# Nanobody design review: bacterial calcineurin

The target is calcineurin from bacteria: MTYVISDLHGYPLEKLKKLLKKATFSSDDFLYILGDIIDRNGDGGVEILLWLLEQVNVQLILGNHEAMLLSCDFVFDEITEDSINAISSEKIELLNNYMLNGGNATLKALRNLPKNTQQDILDYLRDCPLYEAVTASEKDFILVHSGFNNFNKNKKIRDYSSDDLLWARPELDDKYYDDITTVFGHTPTFSYGEEYKGKIIKTSTWIDIDCGAAYGNEPILLRLDDYKEFKLQL

The starting nanobody, numbered sequentially like the target: QVQLQESGGGLVQPGGSLRLSCAASGFDFRMVFMSWVRQAPGEGREWVSSIIWRSGNIYYADSVKGRFTIARDNVKNTLYLLMDSLKSDDTAVYYCARSDLLDFFYSWGQGTQVTVSS

Predicted starting complex, target first:
């Protein structure tokens, strides 16, 4: 069976494993994580990243926070007074924006790892897709971090820029492709109204599964085959 | 212990000027850049300017280029932001921030309020 979860932002790996066990997730199943594992809370999601390196049936779809980390990968080169003094204007701006988005927790946790392990994580993230097309029980889905900026029903998904796929914030009445359901996170469902707090939003063309784990809500694991929802008890 | 204390905020008319200060202590400045960051009411935090402490290399956000000047005093360990040609859009709490790239600390002061009233 096919499962999706999103926007874990440093959620404890122990709790994620308990959630997967509650759903009877096994080696015959597949999990897609729709981005934003890292930053903000806890160890910045680094224990989940280490776990992902060992999983054959779990795939991360790249989120905007992982893209921001990659844009700041120069901090993992040797840091000296000379290299700090040579940092370009673009890199200073990228780094400040990343740290304002909760990136220091992730950077600090990664710094404590062996250099080859840091590189393995960065290479994993560089190889993450921006989207995936999947079929679950004869239903077709597009899995993406945020939805689509500048959506056009006649535009092929491969023709969108990374920014269009990473930084979208759809309005509640926006519509996407008719014949395939788009599943995404990035925009917490409570931002559409208090009545959506802690809930998935499902429309005729899309599903938002970001329940605001970064803000203290429990994430919801969604099984795409039957739309069954799993979460840990409060 | 790292200490960052902002001062110099206040109420000013559009087109006016203010000088913000940040007294900084409790850390090694060799691998540090210092920044000004602001937060307008109901908005997220916005990076304004940075200085690499040792070299004095200076960086500005596009929204403040030509109007704001960042500076530092190596003897007093004080960061400054000289704000000229102030607009209502500059109304925010201004924070002094420290970034240590070796330890990845991002430390904040308590902030100082700037209000540009038209």
């Amino acid at each position: 069976m096919t499962y999706v979860i999103s926007d874990l932002h440093g959620y404890p790996l122990e709790k994620l494993k308990k959630l997967l066990k509650k759903a009877t997730f096994s080696s015959d199943d597949f999990l897609y994580i729709l981005g934003d594992i890292i930053d903000r809370n806890g160890d910045g999601g680094v224990e989940i990243l280490l776990w992902l390196l060992e999983q054959v049936n779990v795939q991360l779809i790249l989120g905007n926070h992982e893209a921001m980390l990659l844009s700041c990968d120069f901090v993992f080169d040797e840091i000296t007074e000379d290299s700090i003094n040579a940092i370009s204007s673009e890199k200073i701006e990228l780094l400040n924006n990343y740290m304002l988005n909760g990136g220091n927790a992730t950077l600090k946790a990664l710094r404590n790892l062996p250099k080859n392990t840091q590189q393995d994580i960065l290479d994993y993230l560089r190889d993450c897709p921006l989207y995936e097309a999947v079929t679950a029980s004869e239903k077709d889905f597009i899995l993406v971090h945020s939805g689509f900026n500048n959506f056009n029903k006649n535009k092929k998904i491969r023709d969108y820029s990374s920014d269009d796929l990473l930084w979208a914030r759809p309005e509640l009445d926006d519509k996407y492709y008719d014949d395939i359901t788009t599943v995404f996170g990035h925009t917490p469902t409570f931002s559409y109204g208090e009545e959506y707090k802690g809930k998935i939003i499902k429309t005729s063309t899309w599903i938002d599964i970001d329940c605001g784990a970064a803000y203290g809500n429990e994430p919801i694991l969604l099984r795409l085959d039957d739309y069954k929802e799993f979460k840990l008890q409060l | 212990q790292v200490q960052l204390q902002e001062s110099g905020g206040g109420l000013v008319q559009p087109g006016g000027s203010l000088r913000l200060s940040c007294a900084a202590s409790g850390f090694d400045f060799r691998m540090v850049f210092m920044s000004w960051v602001r937060q307008a009411p109901g908005e997220g935090r916005e990076w304004v300017s940075s200085i690499i402490w040792r070299s004095g290399n200076i960086y500005y956000a596009d929204s403040v280029k030509g109007r704001f000047t960042i500076a530092r005093d190596n003897v007093k360990n004080t960061l400054y932001l000289l704000m000229d040609s102030l607009k209502s859009d500059d109304t925010a709490v201004y924070y002094c921030a420290r970034s240590d790239l070796l330890d990845f600390f991002y430390s904040w002061g308590q902030g100082t309020q700037v209000t540009v009233s038209s």

All structures and binding outcomes here come from computation, and none from experiment.

## The edge around target Glu81

The first mutant, p.Arg54Asn in the binder's CDR2, leaves predicted affinity about the same. Arg54 lies against target Glu81 and forms a salt bridge with it, whereas the shorter, neutral asparagine hardly reaches it. Elsewhere, binder Asn57 gains a hydrogen bond to target Asn85, and binder Tyr59 loses one to the backbone of target Ile87. The starting design remains the parent, the design on which the next edit is made.

With p.Arg54Ile, predicted binding is again level with the parent. Isoleucine gives up the salt bridge and only grazes target Glu81. No new contact compensates, which suggests that this charge pair contributes little, and the edit is not kept.

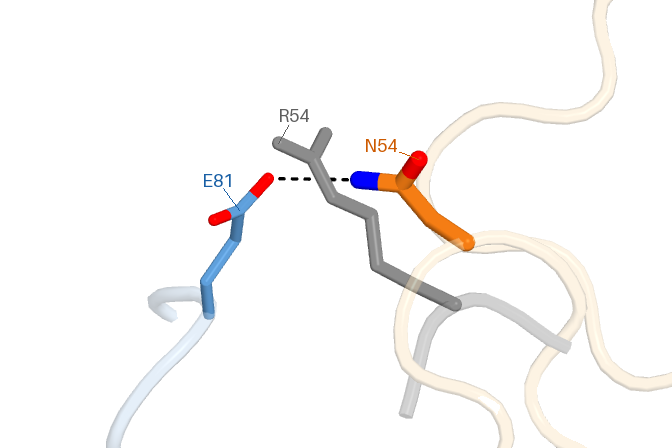
The p.Arg54Asn edit beside target Glu81, with the old side chain gray, the new one orange and target residues blue. Each close-up shows one of several predicted models, with close polar atoms joined by dashes; only those that persist from model to model count as bonds in the text.



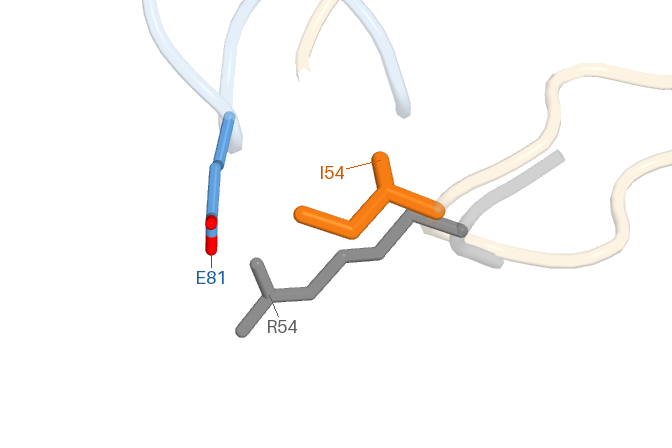
The p.Arg54Ile edit beside target Glu81.

In CDR1, p.Met31Val makes no appreciable difference to the score. Met31 rests against target Thr80, Glu81 and Ile84, while the shorter valine holds no lasting contact. That packing appears dispensable, but removing it brings no benefit, so methionine stays.

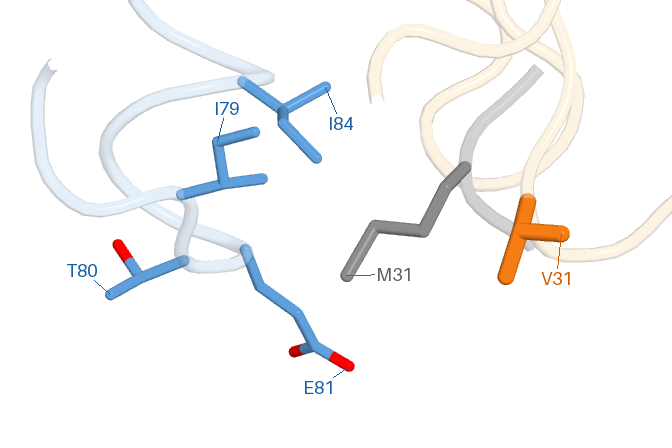
The p.Met31Val edit with target Ile79, Thr80, Glu81 and Ile84.

## The surface around target Ile92

Predicted affinity decreases with p.Tyr59Leu in CDR2. Both side chains pack against target Ser89 and Ile92, but only tyrosine also hydrogen-bonds to the backbone of Ile87 in a target loop. Leucine has no hydroxyl to offer that backbone, a likely reason for the decline. The parent keeps Tyr59.

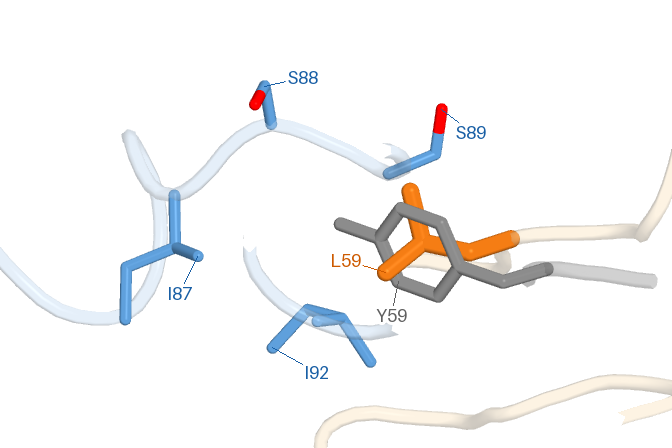
The p.Tyr59Leu edit with target Ile87, Ser88, Ser89 and Ile92.

The CDR1 mutant p.Phe33Ile is expected to be a stronger binder than the parent. Phe33 sits against target Ile92, whereas isoleucine only brushes it, so the contacts do not explain the gain. A smaller hydrophobic side chain may let the neighbouring residues settle more comfortably against the target helix. This mutant becomes the parent.

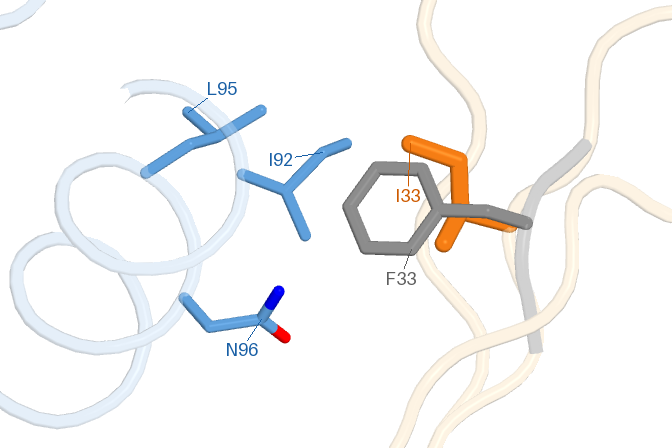
The p.Phe33Ile edit with target Ile92, Leu95 and Asn96.

## CDR2 facing target Glu81 and Asn85

The p.Ser55Arg mutant is inferior by the score and is set aside. Binder Ser55 hydrogen-bonds to target Asn85, while arginine merely lies against that residue. The cost could come from the lost bond or from placing a long, charged side chain where a small, neutral one fits.

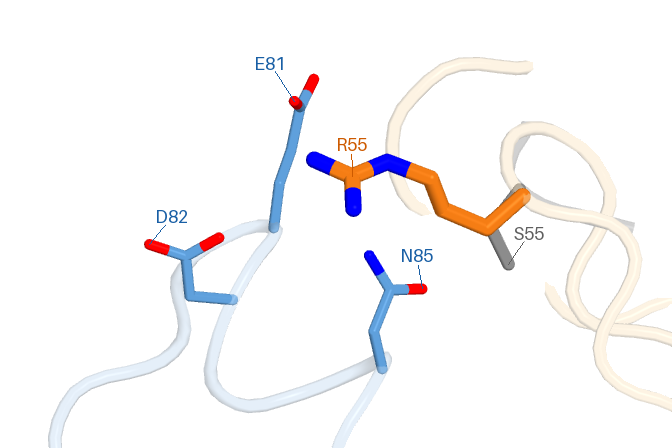
The p.Ser55Arg edit with target Glu81, Asp82 and Asn85.

Next door, p.Arg54Gly has essentially no effect on predicted binding, and the parent stands. Glycine removes the salt bridge to target Glu81 and makes no persistent contact of its own. Since asparagine, isoleucine and glycine are all tolerated, the bridge seems to be worth little, as is common for charge pairs that compete with water.

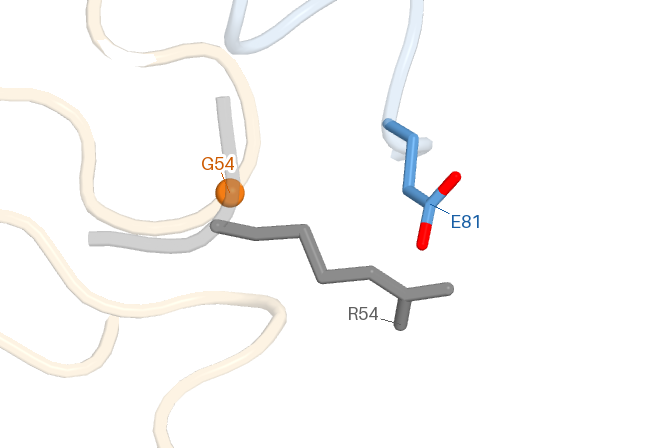
The p.Arg54Gly edit beside target Glu81.

## CDR3 at target Val75 and Leu107

With p.Phe104His in CDR3, the nanobody is predicted to bind more weakly. Binder Phe104 nestles among target Val75, Leu107, Lys108 and Arg111. Histidine keeps all of these but Lys108 and adds a hydrogen bond to the Val75 backbone. Binder Arg54 also gains packing against target Glu81, and the backbone of binder Tyr106 bonds to target Asn104. These additions apparently cannot replace a larger, nonpolar ring, so Phe104 stays.

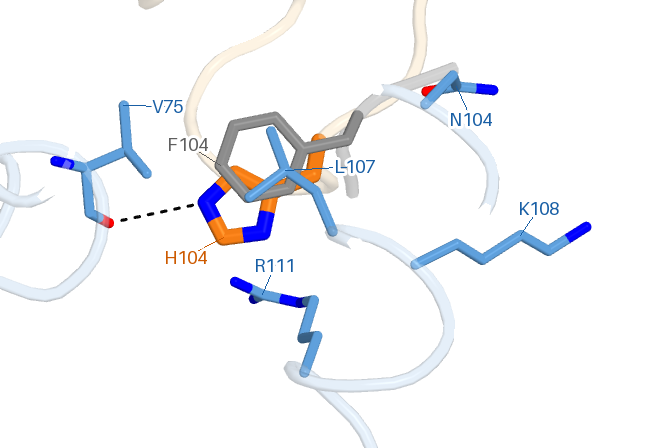
The p.Phe104His edit with target Val75, Asn104, Leu107, Lys108 and Arg111.

At the same position, p.Phe104Arg also decreases predicted affinity and is dropped. Arginine bonds to the backbone of target Val75 and contacts Val75, Phe76 and Leu107, but leaves Lys108 and Arg111. Binder Ile33 now meets target Ile92, and binder Tyr106 gains hydrogen bonds to target Asn96 and, through its backbone, Asn104. Both polar replacements add hydrogen bonds yet fare worse, suggesting that this patch prefers a hydrophobic partner.

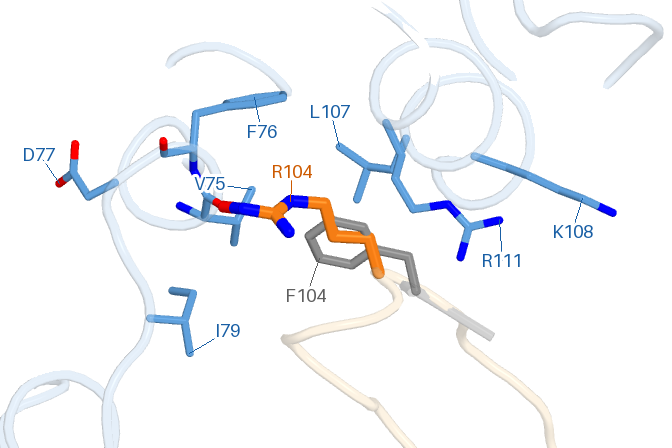
The p.Phe104Arg edit with target residues including Val75, Phe76, Leu107, Lys108 and Arg111.

## CDR2 along target Asn85 and Asn96

Predicted binding is weaker for p.Asn57Ser. The amide of binder Asn57 hydrogen-bonds to the backbone of target Asn85, whereas serine makes no stable contact. Serine is also polar but is probably too short to span the gap, and the parent retains asparagine.

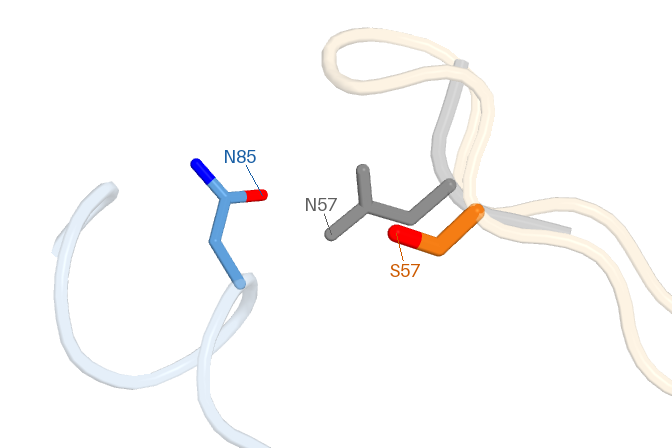
The p.Asn57Ser edit beside target Asn85.

The p.Ser50Tyr mutant is far inferior by the score and is rejected. Binder Ser50 hydrogen-bonds to Asn96 on a target helix. With tyrosine, the complex cannot be modelled reliably, so its contacts are unknown. One plausible reading is that the bulky ring does not fit where serine does and disrupts the way the two proteins meet.

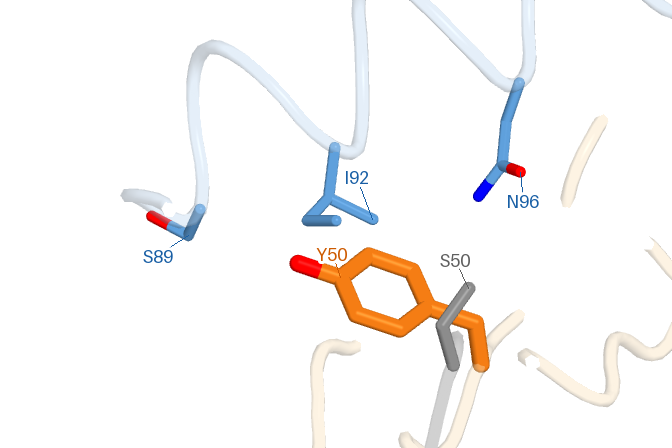
The p.Ser50Tyr edit with target Ser89, Ile92 and Asn96.

## CDR3 beside target Lys108

Predicted affinity increases greatly with p.Phe105Asp. Binder Phe105 leans on target Lys108, and aspartate turns that contact into a salt bridge. A carboxylate probably suits this positively charged stretch of helix, which also carries Arg111, much better than an uncharged ring does. Asp105 joins Ile33 in the new parent.

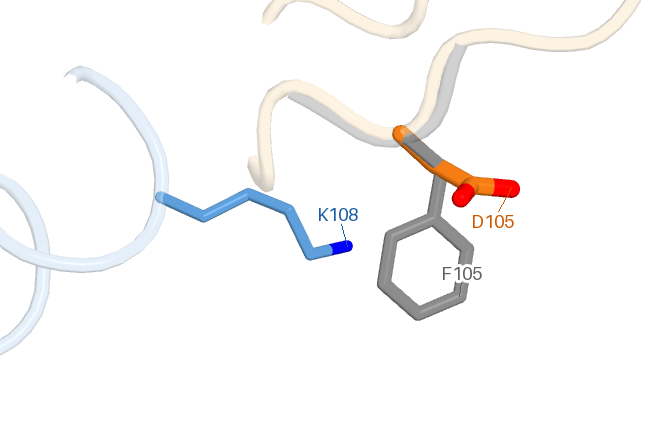
The p.Phe105Asp edit beside target Lys108.

## The rim from target Ile79 to Asn85

The CDR2 mutant p.Ser55Met scores about the same as this parent and is not adopted. Methionine trades the hydrogen bond to target Asn85 for packing against Glu81. Binder Met31 loses touch with target Thr80 and Glu81, and binder Asn57 loses its bond to the target Asn85 backbone. Neither hydrogen bond is therefore needed in every setting. The earlier arginine penalty at position 55 may reflect charge or shape, though the parents differ.

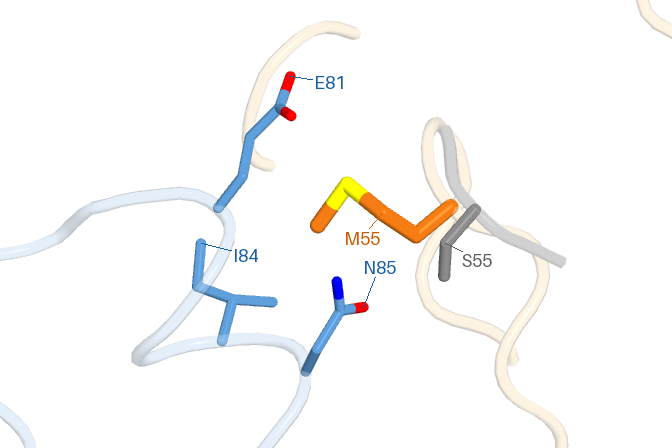
The p.Ser55Met edit with target Glu81, Ile84 and Asn85.

In CDR3, p.Leu102Asp leaves predicted affinity essentially unchanged, so leucine stays. Either residue hydrogen-bonds to target Arg111 through its own backbone, which may explain why such different side chains are interchangeable. Nearby, binder Met31 and Leu101 pick up contacts with target Ile79, while Met31 lets go of target Ile84.

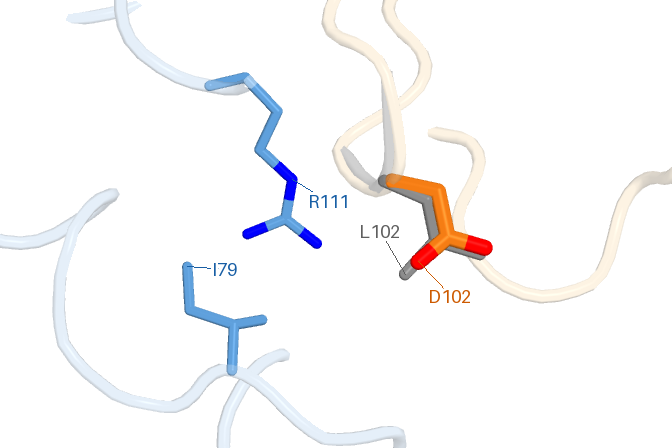
The p.Leu102Asp edit with target Ile79 and Arg111.

## CDR3 at target Met99

The p.Ser99Ile mutant is predicted to bind more tightly. Binder Ser99 scarcely reaches target Met99, whereas isoleucine packs against it. The branched, nonpolar side chain likely fills space beside the methionine and buries more hydrophobic surface. Ile99 is carried forward into the parent.

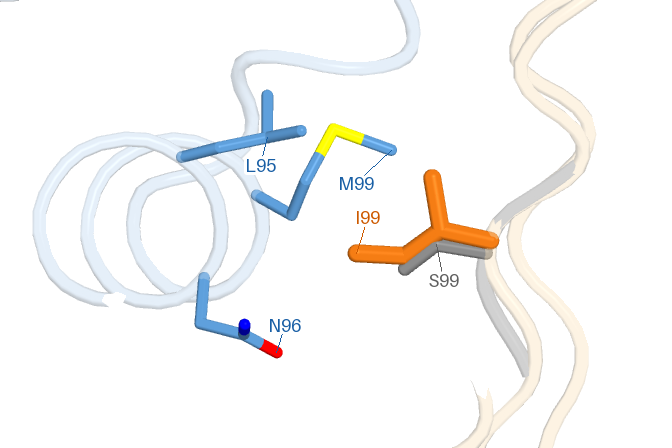
The p.Ser99Ile edit with target Leu95, Asn96 and Met99.

## CDR1 at target Ile79 and Thr80

For p.Met31Phe, predicted binding is on a par with the parent, and the edit is not kept. Phenylalanine preserves the contacts with target Thr80, Glu81 and Ile84 and adds Ile79. Neither extra contact here nor lost contact with valine shifts the outcome, so binder position 31 seems to bear little load.

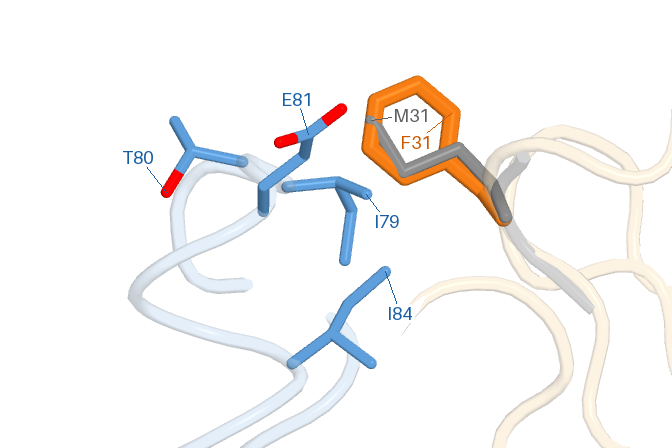
The p.Met31Phe edit with target Ile79, Thr80, Glu81 and Ile84.

## The whole interface

The best design combines p.Phe33Ile, p.Ser99Ile and p.Phe105Asp. It is expected to be a much stronger binder than the start, and its interface is modelled with confidence.

Its sequence is: QVQLQESGGGLVQPGGSLRLSCAASGFDFRMVIMSWVRQAPGEGREWVSSIIWRSGNIYYADSVKGRFTIARDNVKNTLYLLMDSLKSDDTAVYYCARIDLLDFDYSWGQGTQVTVSS

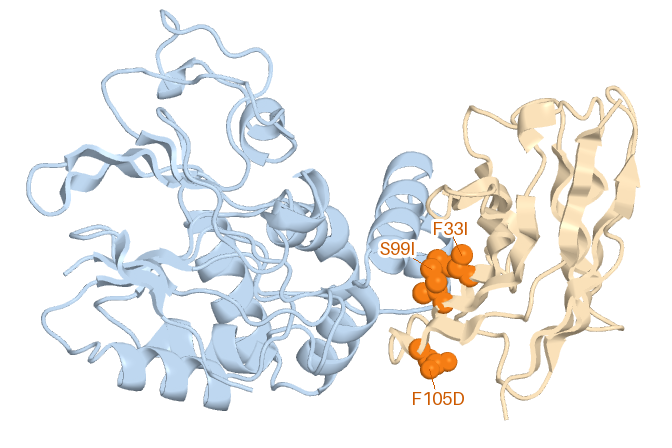
The final complex, with the target pale blue, the binder pale orange and side chains that differ from the start as orange spheres.

The predictions favor a CDR3 that pairs charge with hydrophobic packing: aspartate at 105 facing target Lys108, phenylalanine at 104 against target Val75 and Leu107, and isoleucine at 99 against target Met99. In CDR1, they prefer isoleucine to phenylalanine at 33.

In CDR2, they favor a small serine at 50 for target Asn96, with Asn57 and Tyr59 long enough to hydrogen-bond to the target backbone at Asn85 and Ile87. Framework residues Val37, Arg45 and Trp108 cover target Leu100, and binder Trp47 meets target Glu93 and Asn96, although no mutant tests their importance.

Binder positions 31, 54 and 102 tolerate the replacements tried without improving. The choices to avoid are a bulky ring at 50 above all, then histidine or arginine at 104, arginine at 55, and shorter side chains that give up the hydrogen bonds at 57 and 59.